# Designing a minibinder for TrkA

A helical tyrosine, able both to pack and to hydrogen bond, stands out at this site on the RCK N-terminal domain of the potassium uptake protein TrkA from Azorhizobium caulinodans.

Target sequence: AKRIIIGGGGNIGLYVAQELEKRNAAARIKVVESNRERAQAIAEGLSRSVVLHGDSLAREILDEAGVADSDTMIALTNDDRVNILSCLLAKQLGAQRILALVNEQGYAGFAHGLGIDAYV

Starting 92-residue minibinder: DPITVLFPLDPEGLTLLIEIFGAVSPDLFEIIRIIAEAVTRNAIRRRGPRLTEREEREEIERIVRGINVRVRINGEVRDMTFAEFEEEIERQ

Co-folded model of the target and the binder:
Amino acid sequence: AKRIIIGGGGNIGLYVAQELEKRNAAARIKVVESNRERAQAIAEGLSRSVVLHGDSLAREILDEAGVADSDTMIALTNDDRVNILSCLLAKQLGAQRILALVNEQGYAGFAHGLGIDAYV
Amino acid sequence: DPITVLFPLDPEGLTLLIEIFGAVSPDLFEIIRIIAEAVTRNAIRRRGPRLTEREEREEIERIVRGINVRVRINGEVRDMTFAEFEEEIERQ
């Protein structure tokens, strides 16, 4: 994947962005973070990635991030509902591939019914 | 079809389920591995005793290699460890 959008700049999202920067020089990464202070802090920890302050459930923010032209949208917030919904919105907006972190098994079944395959 | 990765965590962080549909390219596998590392690292840091960077990296590698993965390969659902999954991708 070349153009990657990450929803959530918490501990998991920041680690993933940093490791992608290190392991894939061609990757173009944008991180969407809803907390202004965290968005500013994680921007200092990234060398090439763009950080957008905004809600990953806001269409305007996903449009600004360029989801329609993205290869992969990865949702890594600590809220399973946000992760599922932002990925569905990203798919509706044209993301080629979506990945969502979902910790609760009940949400996995719900995500499957909405077109996100939660299991094999 | 879109591919979704799910990590149902348990209290000990020793078992995670990763569900993948469709073909898994080396690029997608790299993303999945990094996510597994991130989740594992976050769980380790929440447990209390601090580790050196080297100790933490070793623990992450150990846990990630043993993660249970459920994948569809050639139309069949297979269960394997993450290490075995990596070997399957490398044989591609």

That tyrosine, target Y15, meets I34, E37, A38 and R41 on the binder's first helix. All structures and outcomes here are computed predictions, untested by experiment. Each variant is compared with the parent sequence, the best design so far.

## V5I and E19L

What comes of these aliphatic edits in the binder's first and second strands?

Prediction: The rank is about the same, so the parent stays. Both original residues only graze the target. Binder L19 now packs against target V102, A108 and Y119 and forms a backbone hydrogen bond with A100, while binder I5 remains peripheral. The pose shifts, and the added contacts bring no clear benefit.

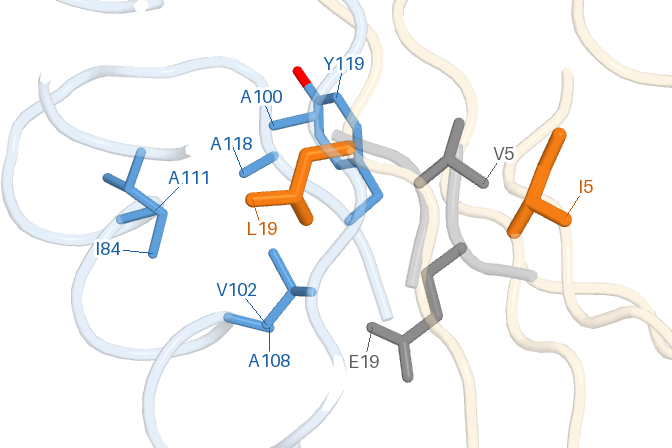
Binder E19L and V5I near target A100, V102 and Y119, with old side chains gray, new ones orange and target residues blue. In every panel, a dashed line is a polar contact in that particular model; only those that persist from model to model count as bonds in the text.

## P2T, I34T and E76R

How does the binder fare with threonines in its N-terminal loop and first helix, plus arginine in its fourth strand?

Prediction: Computed binding holds roughly level, and the edits are dropped. In a shifted pose, binder T2 gains a backbone bond to target I98. Binder T34 trades isoleucine's packing against target Y15 and L20 for a hydrogen bond to R23. Binder position 76 makes no lasting contact either way.

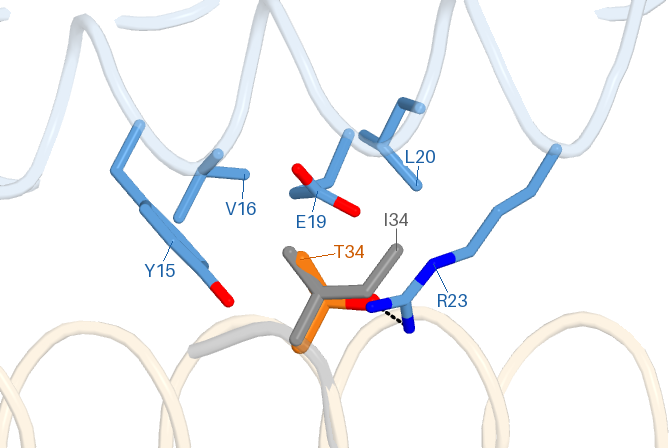
Binder I34T beside target Y15, V16, E19, L20 and R23.

## T4H, A38W and N42Y

What happens when aromatic rings enter the N-terminal loop and first helix?

Prediction: The calculation disfavors this variant. The pose moves, and binder H4 reaches target D117 through Y119. Binder W38 keeps alanine's partners, but Y42 loses asparagine's contacts with target N11 and I12. The helix may have little room for rings, though no edit is isolated.

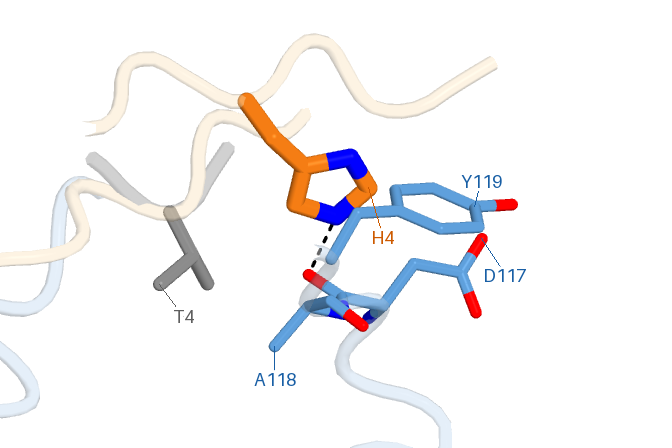
Binder T4H with target D117, A118 and Y119.

## P2T and I34T

What do the threonines do without E76R?

Prediction: The rank again changes little, and the parent stands. Binder T2 packs against target I98 and I116, where proline made little contact, and neighboring binder residues gain backbone bonds. Binder T34 again exchanges packing for a hydrogen bond to target R23, perhaps an even trade.

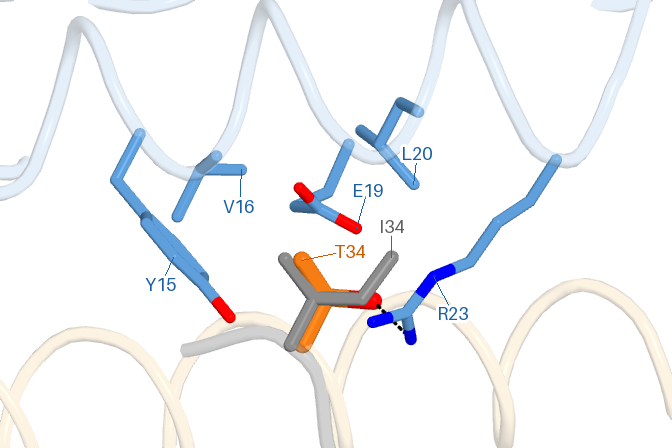
Binder I34T facing target V16, E19 and R23.

## T4F, I34E and V77L

How do a loop phenylalanine, a helix glutamate and a fourth-strand leucine combine?

Prediction: Computed binding goes down sharply. Binder F4 gains backbone bonds to target I98 and A100, and binder position 77 stays off the interface. Binder E34 forms a salt bridge with target R23 but abandons Y15, V16 and L20 and sits near target E19. Repulsion and lost hydrophobic packing are plausible causes.

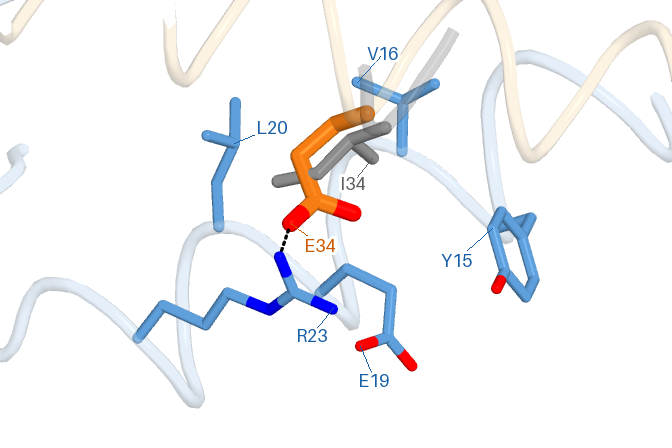
Binder I34E near target Y15, V16, E19, L20 and R23.

## L6W and E30M

Do tryptophan in the first strand and methionine in the first helix alter the ranking?

Prediction: Not appreciably, so the starting design remains the parent. Both positions previously skimmed the surface. Binder W6 now rests against target Q105 and V120, and binder M30 against target R23, while binder L28 loses target L99.

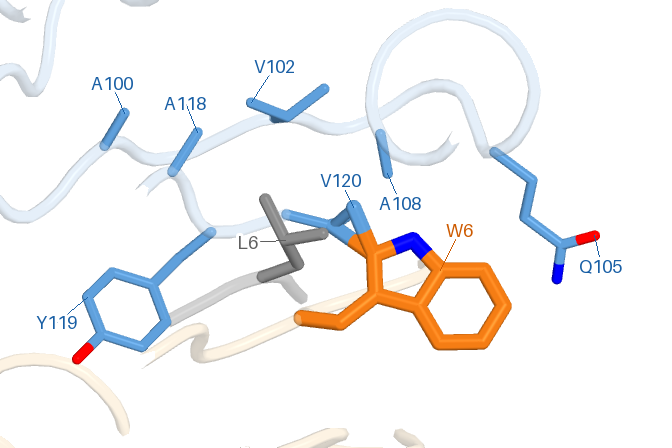
Binder L6W beside target Q105, Y119 and V120.

## F7R and F21Y

What follows when phenylalanines in the first and second strands become more polar residues?

Prediction: The variant ranks higher and becomes the parent. Binder position 7 moves from target L101 to V102, Q105 and A108. Binder position 21, formerly just brushing target D117, packs against H112 and I116 and hydrogen bonds to H112. Tyrosine's hydroxyl may help, but either edit could be responsible.

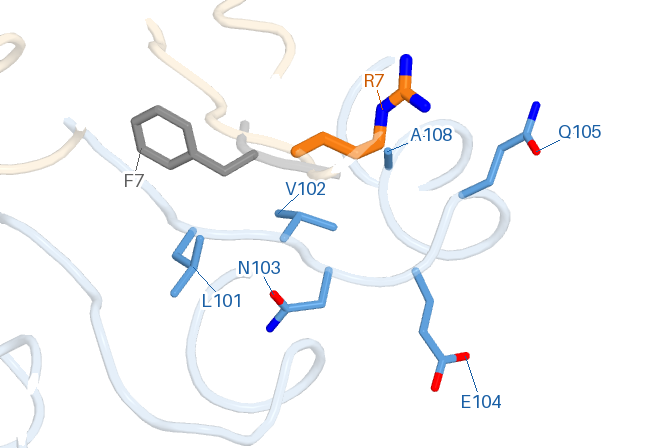
Binder F7R with target L101, V102, Q105 and A108.

## P2T, R7F and Y21F

What if both phenylalanines return alongside a loop threonine?

Prediction: Computed binding is about unchanged, so the parent keeps R7 and Y21. Binder F7 retains target V102 and A108, binder F21 swaps target H112 for D117 and Y119, and binder T2 bonds to the backbone of target I98. The polar pair therefore seems dispensable in this setting.

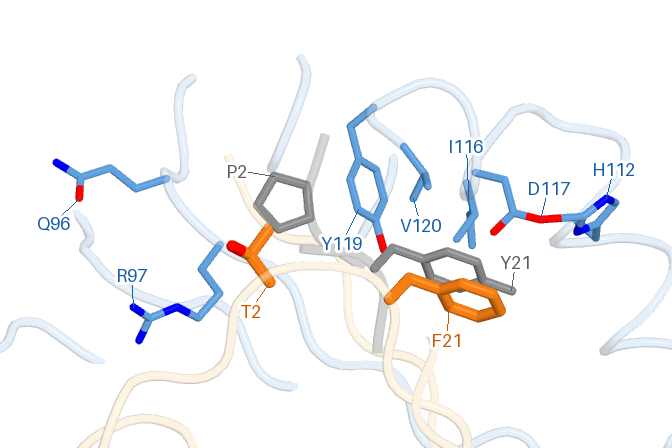
Binder Y21F and P2T near target R97, H112, D117 and Y119.

## D1Q and L28A

What is the effect of an uncharged first side chain and a shorter one in the first helix?

Prediction: This variant is expected to be a stronger binder, and both edits carry forward. Binder Q1 replaces a salt bridge to target K91 with hydrogen bonds to the backbone of K91 and A95, a role suited to an amide. Binder A28 keeps target R97 but releases L99. Neither edit can be credited alone.

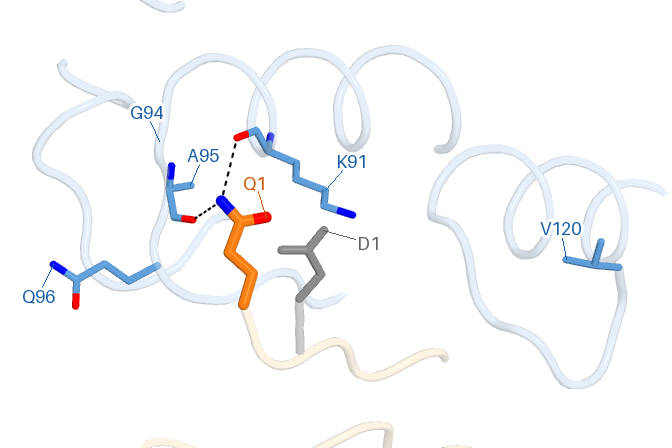
Binder D1Q beside target K91, G94, A95 and Q96.

## R7F, Y21F and A28L

How does Q1 fare with these strand and helix positions returned to their starting residues?

Prediction: The variant ranks lower and is set aside. In the parent, binder R7 forms a salt bridge with target E104, and binder Y21 hydrogen bonds to target Y107. Phenylalanine side chains can do neither. Binder L28 regains target L99, but the pose shifts and binder Q1 loses its hold on target K91 and A95.

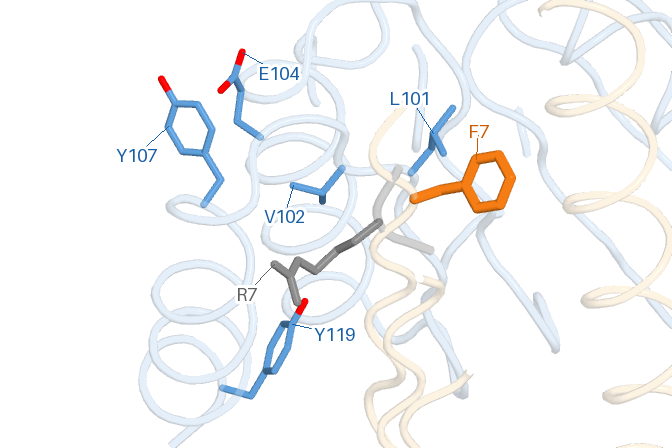
Binder R7F with target V102, E104 and Y107.

## R7F, P8I and A28L

What results from more hydrophobic residues in the first strand and first helix?

Prediction: The calculation slightly favors this variant, making it the parent. In a shifted pose, binder F7 gives up the salt bridge, packs against target L99 and L101, and forms backbone bonds with A100 and V102. Binder position 8 moves from target L101 to V102, E104 and Y107, and binder L28 recovers target L99. Removing proline may ease strand pairing.

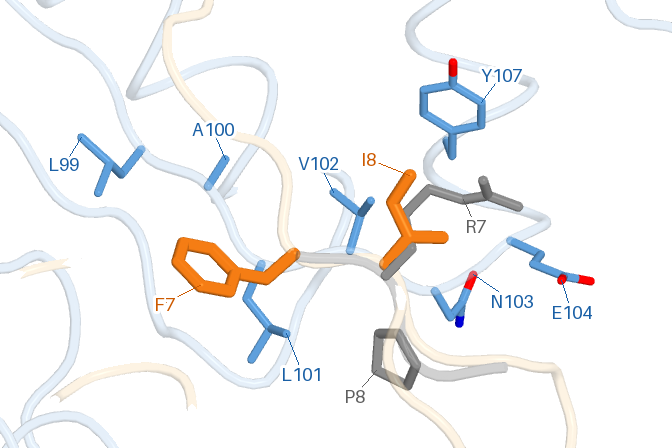
Binder R7F and P8I along target L99 through E104 and Y107.

## S25D, L28A and E37D

What do aspartates and an alanine do in and just before the first helix?

Prediction: The rank stays about level, and the parent is retained. Binder D25 turns a glancing contact with target R97 into a salt bridge. The shorter binder D37 loses its bridge to target R23 and its packing against Y15, while binder A28 lets go of target L99. These changes may cancel.

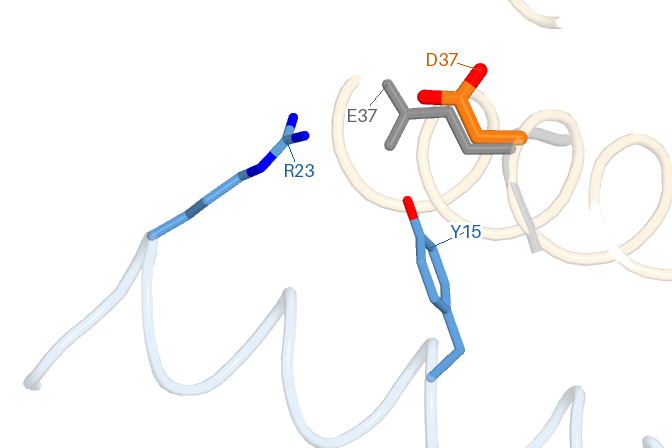
Binder E37D near target Y15 and R23.

## T4F, L6K and N42R

How does a loop phenylalanine combine with positive charges in the first strand and first helix?

Prediction: A much weaker binder is expected, and the parent stays. The pose shifts, and binder F4 packs broadly but loses threonine's hydrogen bonds to target I98. Binder K6 leaves target Y107 for largely nonpolar neighbors, including V102 and A108. Binder R42 keeps target I12 and bonds to N103. Disturbed strand pairing may contribute, since binder L9 also loses its backbone bond to target V102.

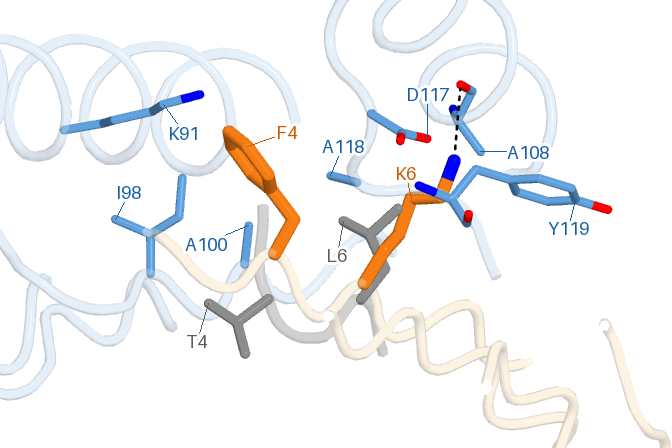
Binder T4F and L6K with target K91, I98, A108 and Y119.

## I3F, F7I and E37M

What happens with phenylalanine in the N-terminal loop, isoleucine in the first strand and methionine in the first helix?

Prediction: Computed binding goes up slightly, and the edits are kept. Where isoleucine only grazed target I98, binder F3 nestles among target I84, C87, L88, I98, A100 and F110. Binder I7 preserves the backbone bonds, while binder M37 forfeits the salt bridge to target R23 and most contact with Y15. Filling the hydrophobic pocket may outweigh that loss, although the edits were not tested separately.

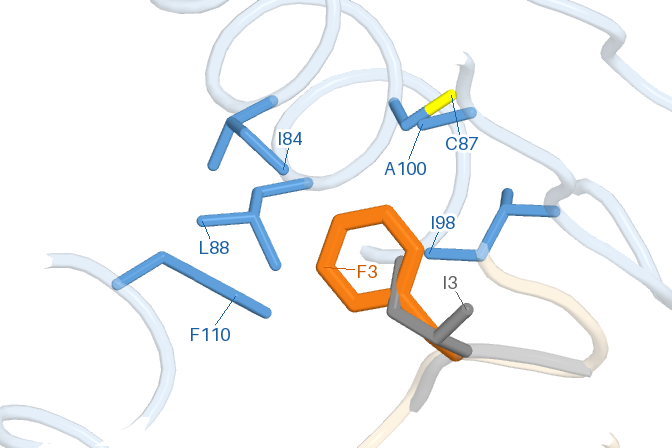
Binder I3F among target I84, C87, L88, I98, A100 and F110.

## D1Q, I3F, F7I, P8I, F21Y and E37M together

The best design overall carries these edits. It ranks far higher than the start, and its interface is predicted with confidence.

Final sequence: QPFTVLIILDPEGLTLLIEIYGAVSPDLFEIIRIIAMAVTRNAIRRRGPRLTEREEREEIERIVRGINVRVRINGEVRDMTFAEFEEEIERQ

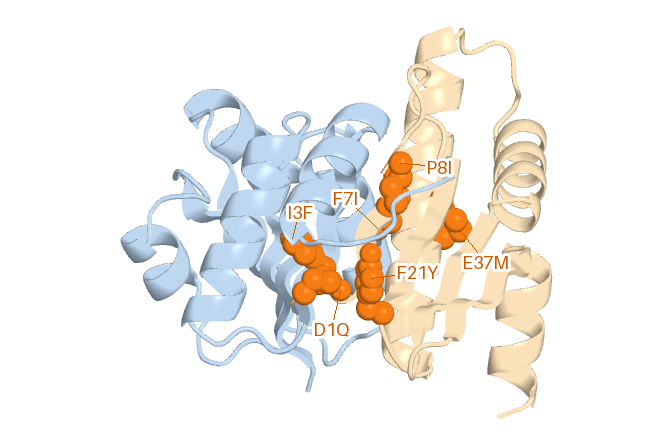
The final complex, with the target pale blue, the binder pale orange and side chains that differ from the start as orange spheres.

## What does this target want from a binder?

The predictions favor backbone pairing between binder residues 4 to 9 and target I98 to E104. Binder T4 adds a side-chain hydrogen bond, aliphatic residues at positions 5 to 8 cover target L99, L101, Y107 and F110, and an aromatic ring at binder position 3 fills the neighboring pocket.

On the binder's helix, the favored design keeps L28, I34, I35 and V39 hydrophobic, with small A38 against target I12 and Y15 and polar N42 bonding to target N11.

The calculation disfavors variants with rings at binder position 4, lysine at 6, glutamate at 34, or bulky residues at 38 and 42, although each was tried only alongside other edits. Extra contacts alone often leave computed binding unchanged.